# Antibody Fv design review: a MarR family hemolysin regulator

The target was a MarR family transcriptional regulator for hemolysin from Gammaproteobacteria, possibly a single domain of the protein.

Target sequence: MNANHQVLGSLIAQVSRQWRQTLDKKLQPFGLTQATWLPLWYMARASEPLRQKDLAKLLAVDGSALVRILDTLEKQQLITRQEGQDRRVKTLHLTDQGQAISEQVNRVGNEVRQQVLGPIDDKDLDTTLAVLQGLLVSLGALEQEPKS

Starting Fv: VH: QVQLVQSGAEVKKPGSSVKVSCKASGGAFSVHLYGWVRQAPGQGLEWVGSVILIYDFINYARKFQGRVTITADKSSNIAYMELTSLRFEDTAVYYCARSSEPTPIESIFLSAARMDVWGQGTTVTVSS VL: QSALTQPPSASGSPGQSVTISCTGTYNDPRFLLLASWYQQHAGKVPKLMIFEVSKRPSGVPDRFSGSKSGNTASLTVSGLQAEDEADYYCSSFVLTEKELVFGGGTKLTVL

Predicted structure:
């Protein structure tokens, strides 16, 4: 392995943390962190009220972690949870305040993305995207390996 | 289990248009990536385009750019593919297909290749 | 012209293993062959057998396996059975073209 390549895992982690911290700082005046602004973003963009299980899959979190996130959002009066016609299915609904705040999440997210990615040549971004997708596939293959 | 039910067979003249529908059963319509794939008689699979509504992401094969429009009606859970200026070589079975799982934003391109729920196909015949 | 090349046919006897290849024709570092594989019986709709190189959807037997080496993906069918006779298509998203591509297909015959 090339010595320069051994830092890639740590560098990816650092980029992720700093991107999250940047968004958290800009959204802190609305009472949001990454744990809460991303779920709001998904709920606002979906054309229908999301089921908790679908949102958990979109966020890549387990059901117990999602319940804690939703409790926080409900206490902030940004969402409500309702049972559907099937009582086993709970759907998630934005309040008027939740909708208004989710629009700020989208605006801030777009601004940060433009500031961070805008100076980078499209060809380099395309290469980076391809490499990161390949890493996700490789990591997913390791998850399919038998218990160790 | 989700099912995709497509509109019936169509016979069209050259120069006309066809609009094929694909109704999805079940709830979370906007979070799944819907793909359109066609297959001419005796030939292989050919991608036409894909859509996922939650991200306002629509992608068309360059071969069809300018002639195809992919849309969806959120209220009825129906995706549509409209192909205009029909030619004889557009004669094919048109499939809609989608992923069985919701697509996180980082997985859009991988999910385009993960079509694990298929409609029954809609035969479009272009003849004079 | 497809960016993914498959042999037009492959064959094997029951119980044997058969490997079908899928080779990307692009010479571009942004192309990563992250293949899916579809099985299609005559007159039937396609069925996803492998995605993300090597993952199997629920209900697909583990005698179907996928792998990749460089710019070539492979589908291996072990313990070949009569019902495996079908057309097989590889597919991958090609970022440089911003589109999904299918290979030309391989007709698998069980002898």
């Amino acid at each position: 392995m090339n010595a320069n390549h051994q830092v890639l895992g740590s560098l990816i982690a650092q980029v992720s943390r700093q991107w999250r911290q940047t968004l958290d700082k800009k959204l802190q005046p609305f009472g949001l962190t990454q744990a809460t602004w991303l779920p709001l973003w998904y709920m606002a963009r979906a054309s229908e009220p999301l089921r908790q299980k679908d949102l958990a899959k979109l966020l890549a979190v387990d059901g117990s972690a999602l319940v804690r996130i939703l409790d926080t959002l409900e206490k902030q009066q940004l969402i409500t949870r309702q049972e559907g016609q099937d009582r086993r299915v709970k759907t998630l609904h934005l309040t008027d305040q939740g909708q208004a705040i989710s629009e700020q999440v989208n605006r801030v997210g777009n601004e940060v993305r433009q500031q961070v990615l805008g100076p980078i040549d499209d060809k380099d971004l395309d290469t980076t995207l391809a490499v990161l997708q390949g890493l996700l596939v490789s990591l997913g293959a390791l998850e399919q390996e038998p218990k160790s | 289990q989700v099912q995709l039910v497509q509109s019936g067979a169509e016979v069209k003249k050259p120069g006309s248009s066809v609009k094929v529908s694909c109704k999805a059963s079940g709830g979370a319509f906007s979070v799944h990536l819907y793909g359109w794939v066609r297959q001419a008689p005796g030939q292989g699979l050919e991608w036409v385009g894909s859509v996922i509504l939650i991200y306002d992401f629509i992608n068309y094969a360059r071969k069809f750019q300018g002639r195809v429009t992919i849309t969806a009606d959120k209220s009825s859970n129906i995706a549509y593919m409209e192909l205009t200026s029909l030619r004889f070589e557009d004669t094919a079975v048109y499939y809609c297909a989608r992923s069985s799982e919701p697509t996180p934003i980082e997985s859009i391109f991988l999910s385009a290749a993960r079509m694990d729920v298929w409609g029954q196909g809609t035969t479009v015949t272009v003849s004079s | 012209q497809s960016a993914l090349t498959q042999p037009p046919s492959a064959s094997g006897s029951p119980g044997q293993s058969v490997t079908i290849s899928c080779t990307g024709t692009y010479n571009d570092p942004r192309f990563l062959l992250l293949a899916s594989w579809y099985q299609q019986h005559a007159g039937k709709v396609p069925k996803l057998m492998i995605f993300e190189v090597s993952k199997r959807p629920s209900g697909v037997p583990d005698r179907f396996s996928g792998s990749k080496s460089g710019n070539t993906a492979s589908l291996t069918v072990s313990g070949l059975q009569a019902e495996d006779e079908a057309d097989y298509y590889c597919s991958s998203f090609v970022l440089t073209e911003k589109e999904l591509v299918f290979g030309g297909g391989t007709k698998l015959t069980v002898l």

Every structure and binding outcome here was computed, and nothing was measured. Numbering runs sequentially along each chain. Binder residues are marked VH or VL, and unmarked residues belong to the target.

The site had two patches. One ran from W41 to L58, spanning helices and a loop, and faced all three VH CDRs. The other was a helical face from D126 to around V137, met by CDR-H3 and the VL loops. Each round modified the current lead, initially the starting Fv, and was compared with it.

## Round 1: VH F109W, VH L110M, VL L34I, VL L95F

VH F109 lay against L129 and Q133, VH L110 against V137, VL L34 against Q133, G134 and V137, and VL L95 against D126, L129 and A130. The four substitutions were a probable impairment and were dropped.

VH W109 kept only Q133 and VL I34 only V137, while VH M110 disengaged and VL F95 moved to G134 and V137. The larger aromatics may have fitted the helix poorly.

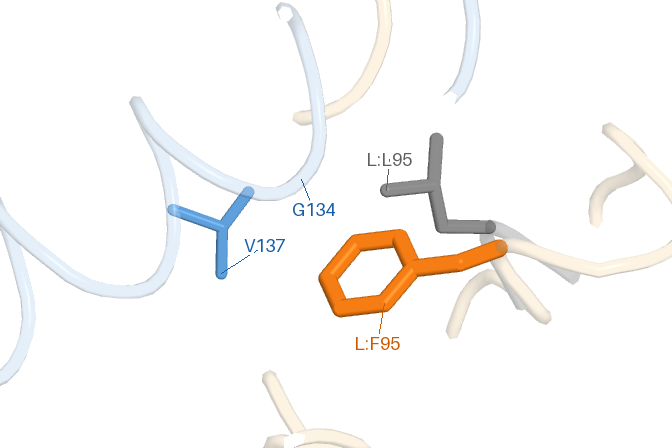
VL L95F near G134 and V137, with the old binder overlaid on the new pose (old side chain gray, new orange, target blue). Here and below, any dashes link polar atoms that lie close in one sampled model; the text counts only contacts that most of the models share.

## Round 2: VH T103V, VH E106S, VH F109L, VL L95I

VH T103 grazed L58, and VH E106 grazed Y42 and Q133. VH F109 covered L129 and Q133, and VL L95 covered D126, L129 and A130. With these substitutions, the binder was predicted to grip better, and it became the current lead.

The Fv repositioned. VH S106 and VH L109 made backbone hydrogen bonds to Q133, VL I95 covered A130, G134 and V137, and VH V103 stayed peripheral. VH F57 reached L129, and VH Y55 and VH K74 gained hydrogen bonds to Y42 and the R45 backbone, respectively. Smaller side chains may have let CDR-H3 approach the helix, though no substitution was isolated.

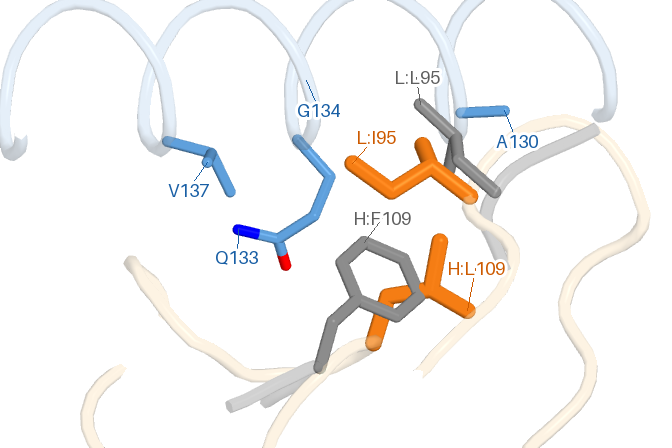
VL L95I and VH F109L near A130, Q133, G134 and V137, with the old binder overlaid on the new pose.

## Round 3: VH L53F, VH L109E

VH L53 brushed R45, while VH L109 rested on Q133 and bonded to it through the backbone. When both were replaced, predicted binding fell sharply, so the current lead stayed.

VH F53 made no lasting contact. VH E109 hydrogen-bonded to Q133, but the backbone bond disappeared, as did the contact of VH F57 with L129. A carboxylate may be costly to bury beside this partly nonpolar surface.

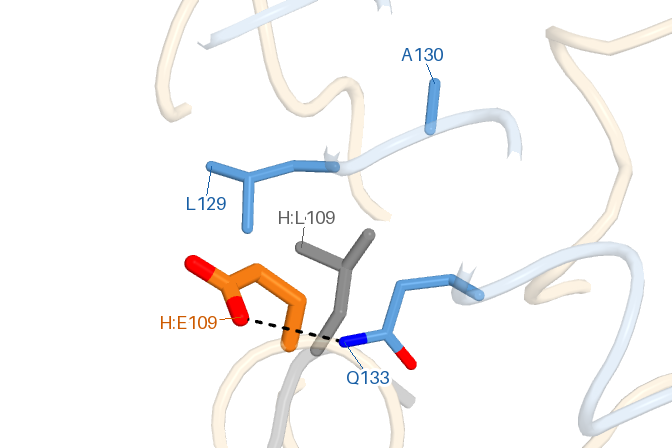
VH L109E with L129, A130 and Q133.

## Round 4: VH I54M, VH V103A

VH I54 nestled against Y42, R45 and A46, with a backbone hydrogen bond to R45, and VH V103 skimmed L58. This pair was a probable impairment, a large one, and was discarded.

Both new residues kept the same partners, so the contacts did not explain the result. Losing two β-branched side chains might have loosened the loops.

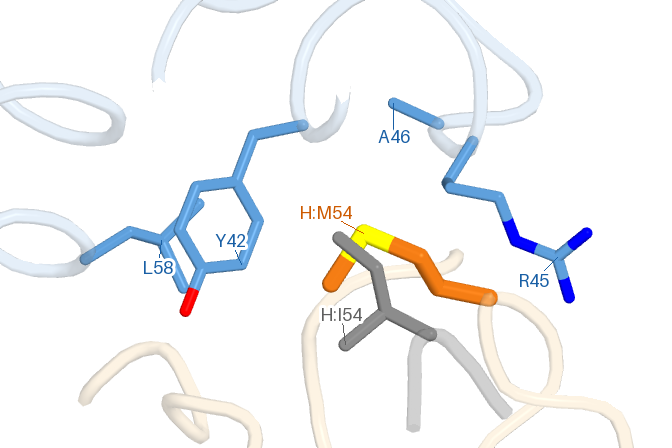
VH I54M with Y42, R45, A46 and L58.

## Round 5: VH Y55I, VH P104L, VH S106V, VL R30Q

VH Y55 lay against W41 and Y42 and hydrogen-bonded to Y42. VH P104 grazed K57 and L58, VH S106 bonded to Q133, and VL R30 covered G134 and V137. With these changes, the modelled grip was far weaker, and none was kept.

VH I55 retained only W41, VH L104 met K57, and VL Q30 hydrogen-bonded to S138. Backbone bonds to Q133 vanished at VH positions 106, 108 and 109. Both the lost aromatic ring and a distorted CDR-H3 plausibly contributed.

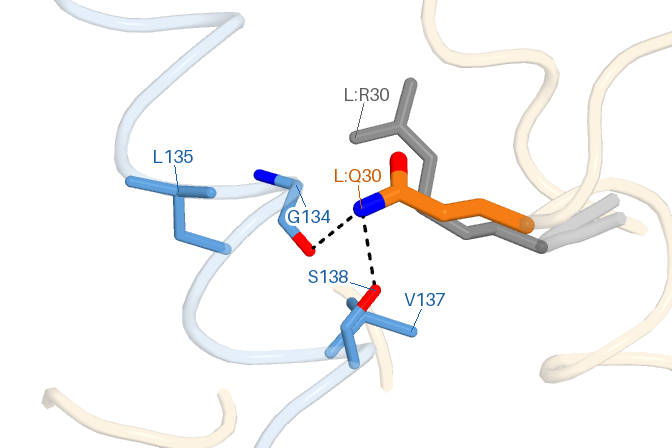
VL R30Q with G134, L135, V137 and S138.

## Round 6: VH E101Q, VH S107R, VL R30G, VL V53A

VH E101 formed a salt bridge with K57, VH S107 brushed Q133, VL R30 covered G134 and V137, and VL V53 had no regular partner. After all four substitutions, predicted binding stayed about level, and the current lead was retained.

VH Q101 hydrogen-bonded to K57, perhaps making up for the salt bridge. VH R107 and VL G30 only skimmed the target, and VL A53 remained clear. Apparently neither lost charge was indispensable in this combination.

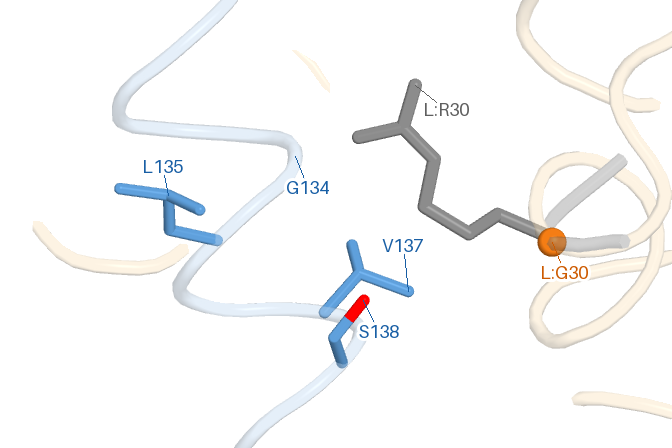
VL R30G with G134, L135, V137 and S138.

## Round 7: VH V31Y, VH L53Y

VH V31 touched L58, and VH L53 lay at the edge of R45. The two tyrosines were a probable impairment of large size and were rejected.

VH Y31 reached A46, L50, D54 and L58 and hydrogen-bonded to D54, while VH Y53 had no partner. The binder moved, and VH S30 lost its packing against A46 and S47. Accommodating the rings probably cost more than the added contacts returned.

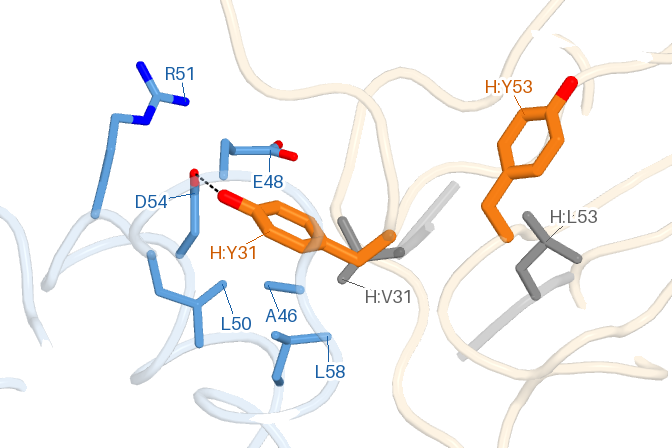
VH V31Y and VH L53Y with A46, L50, D54 and L58.

## Round 8: VH G27S, VH S106I, VH S107T, VH L110M

VH G27 stood clear of the target. VH S106 bonded to Q133, VH S107 grazed it, and VH L110 covered Q133 and V137. With this set, the binder was expected to grip much worse, and it was set aside.

VH S27 hydrogen-bonded to R51, and VH M110 traded V137 for L136. VH I106 and VH T107 disengaged, and VH I108 lost its bond to Q133. As in round 5, β-branching at VH 106 may have disturbed the loop.

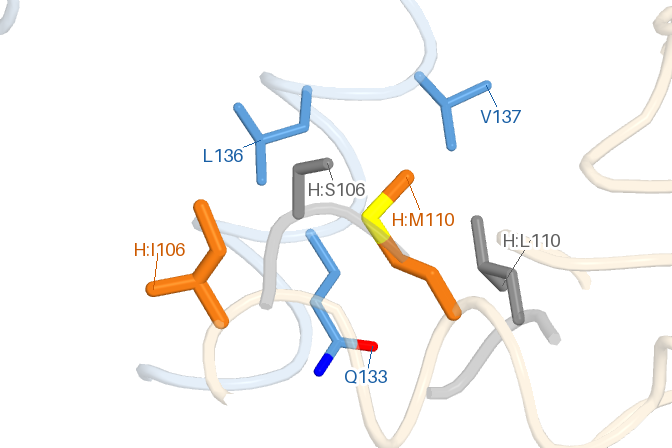
VH L110M and VH S106I with Q133, L136 and V137.

## Round 9: VH S106P, VH L110G

VH S106 held Q133 by a backbone hydrogen bond, and VH L110 leaned on Q133 and V137. Making both substitutions lowered predicted binding, and neither was adopted.

VH P106 preserved the bond, but VH G110 lost both partners, and VL R30 also left V137. Uncovering that hydrophobic residue was a likely cost.

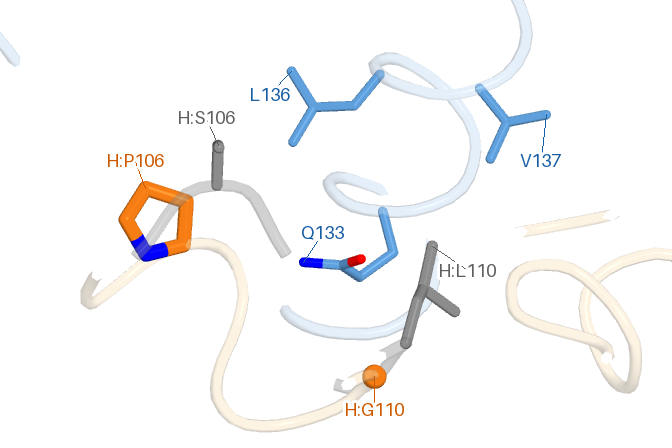
VH S106P and VH L110G with Q133, L136 and V137.

## Round 10: VH G27R, VH S30T, VH P102Y, VH L109T

VH G27 had no partner, while VH S30 touched A46 and S47 and bonded to the S47 backbone. VH P102 covered D54, K57 and L58, and VH L109 engaged Q133. The combination was a probable, severe impairment and was dropped.

VH R27 formed salt bridges with E48 and D54 but sat near the like-charged R51. VH T30 kept only its S47 packing, VH Y102 held only D54, and VH T109 lost the backbone bond. The new ion pairs apparently could not offset a poorer fit at both patches.

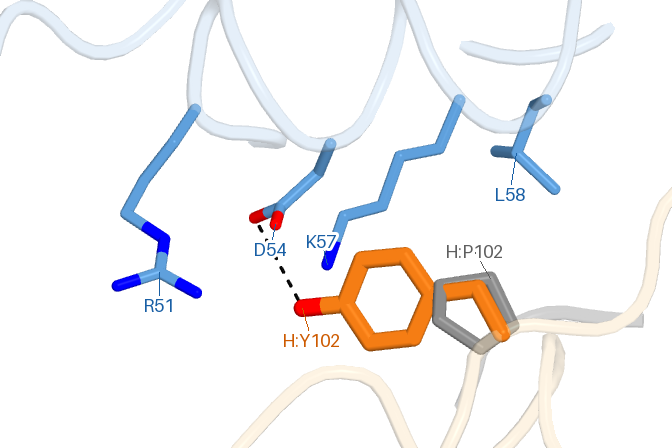
VH P102Y with R51, D54, K57 and L58.

## Round 11: VH S30F, VH L109V

VH S30 fitted against A46 and S47, and VH L109 bonded to Q133. With this pair, the computed grip weakened, leaving the current lead in place.

VH F30 and VH V109 still touched S47 and Q133, respectively, but without their hydrogen bonds. As in round 10, VH I54 left A46, suggesting that larger residues at VH 30 crowded this loop.

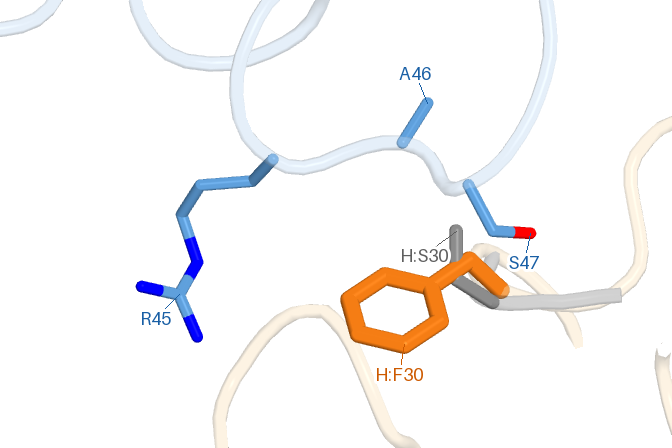
VH S30F with R45, A46 and S47.

## Round 12: VH I54V, VH Y55F, VH L110N, VL R30Y

VH I54 touched Y42, R45 and A46, and VH Y55 touched W41 and Y42. VH L110 covered Q133 and V137, and VL R30 covered G134 and V137. Predicted binding went down with these substitutions, which were not kept.

VH V54 fell short of A46, VH F55 lacked the hydroxyl that bonded to Y42, and VH N110 gave up V137 while hydrogen-bonding to Q133. VL Y30 kept the same partners. Several small losses probably added up.

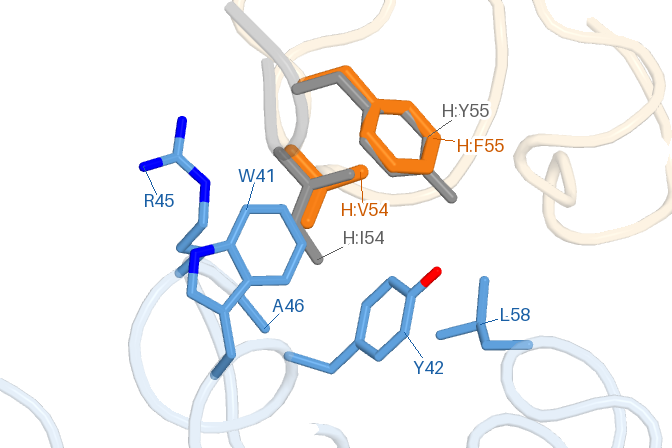
VH I54V and VH Y55F with W41, Y42, R45 and A46.

## Round 13: VH A113D, VL R30G

VH A113 had no consistent target contact, and VL R30 lay over G134 and V137. These substitutions were a probable major impairment and were discarded.

Neither new residue engaged the target, while VH L110 lost V137 and VL I95 lost G134. Since VL R30G had been tolerated within round 6, the aspartate was the likelier cause, perhaps by unsettling the base of CDR-H3.

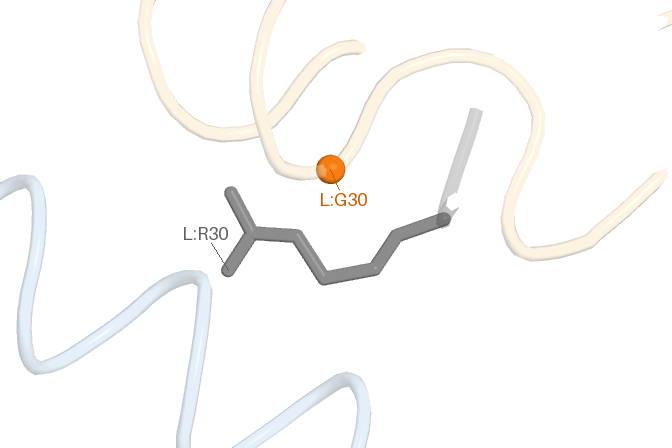
VL R30G, with the old binder overlaid on the new pose and no target residue near enough to draw.

## Round 14: VH V31M, VH E101Y, VL R30K, VL K98W

VH V31 touched L58, VH E101 paired with K57, VL R30 covered G134 and V137, and VL K98 rested on A130. With all four changed, the predicted grip was much poorer, and the current lead stood.

VH M31 extended to L50 and D54, but VH Y101 only grazed K57 and VL K30 only grazed S138. VL W98 hydrogen-bonded to Q133, while VH S106 and VH I108 lost their bonds there. The tryptophan may have competed with CDR-H3.

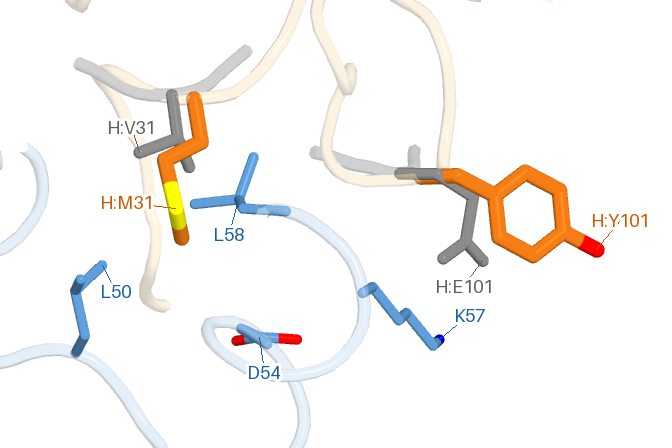
VH V31M and VH E101Y with L50, D54, K57 and L58.

## Round 15: VH V31I, VH L53P

VH V31 touched L58, and VH L53 skimmed R45. When both were substituted, predicted binding rose, and this design became the current lead.

VH I31 covered L50, D54 and L58. Tyrosine and methionine had also reached them in designs that fared poorly, so reach alone was insufficient. Isoleucine may have filled the space with less disruption, or VH P53, which stayed off the target, may have stiffened CDR-H2. The gain came despite VH K74 nearing the like charge of R45.

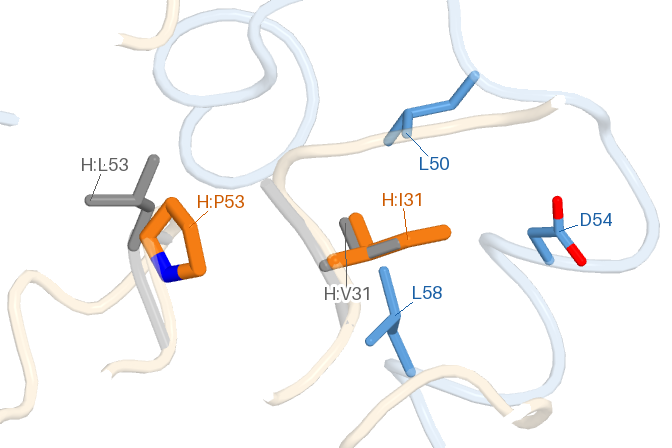
VH V31I and VH L53P with L50, D54 and L58.

## Round 16: VH I54F, VH S106N, VH L109M, VH L110F

VH I54 met Y42, R45 and A46. VH S106 bonded to Q133, VH L109 covered L129 and Q133, and VH L110 covered Q133 and V137. The set was a probable impairment and was rejected.

VH M109 added A130 and VH F110 added G134, but VH N106 exchanged its Q133 bond for contact with L136. VH F54 kept its partners yet may have crowded VH Y55, which lost W41 and its bond to Y42.

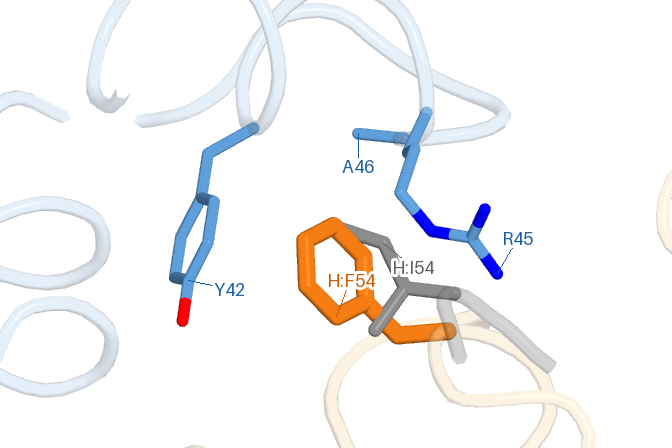
VH I54F with Y42, R45 and A46.

## Round 17: VH S107D, VL L33M

VH S107 brushed Q133, and VL L33 touched V137. With these substitutions, the modelled grip was about the same, so the current lead remained.

VH D107 stayed marginal, and VL M33 added A141. Along with round 6, this suggested that VH 107 was exposed enough to accept either charge.

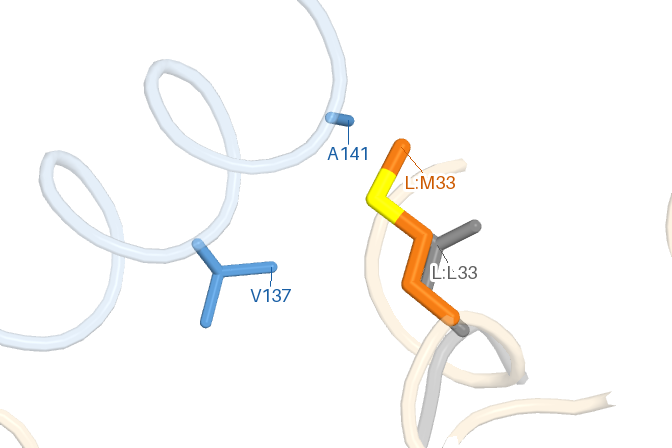
VL L33M with V137 and A141.

## The resulting design

The best design came from round 15 and carried VH V31I, VH L53P, VH T103V, VH E106S, VH F109L and VL L95I. It was predicted to bind far better than the starting Fv, with a confidently modelled interface.

Final Fv: VH: QVQLVQSGAEVKKPGSSVKVSCKASGGAFSIHLYGWVRQAPGQGLEWVGSVIPIYDFINYARKFQGRVTITADKSSNIAYMELTSLRFEDTAVYYCARSSEPVPISSILLSAARMDVWGQGTTVTVSS VL: QSALTQPPSASGSPGQSVTISCTGTYNDPRFLLLASWYQQHAGKVPKLMIFEVSKRPSGVPDRFSGSKSGNTASLTVSGLQAEDEADYYCSSFVITEKELVFGGGTKLTVL

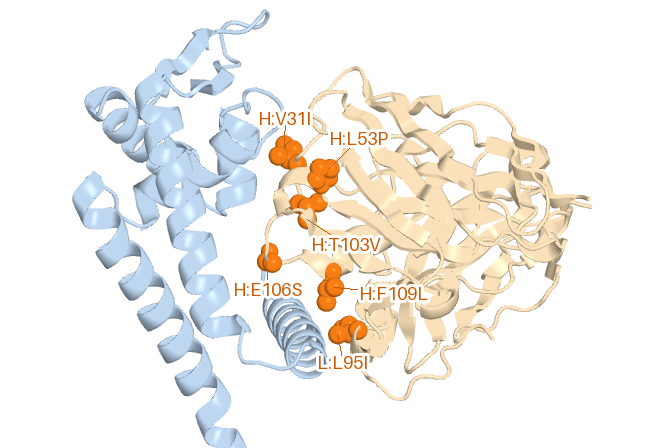
The whole final complex, with the target pale blue, the binder pale orange and side chains that differ from the start as orange spheres.

## What the target wants

Because substitutions came in groups, these preferences are inferences. At the first patch, the predictions favor a small polar VH S30 beside S47, a compact hydrophobic VH I31 at L50 and L58, and VH I54 with the aromatic, hydrogen-bonding VH Y55 at Y42. VH D56 complements R45, VH P102 covers K57 and L58, and VH 101 suits an acid or amide facing K57.

At the second patch, they favor a CDR-H3 backbone that bonds to Q133, with a small VH S106 and leucines at VH 109 and 110. VH F57 and VL I95 extend the nonpolar cover along L129, A130 and V137.

The predictions argue against aromatics at VH 30, 31 and 53, β-branching at VH 106, acids at VH 109 and 113, and glycine or asparagine at VH 110. Added contacts were not enough when they came at the expense of the fit around Y42, A46 or Q133.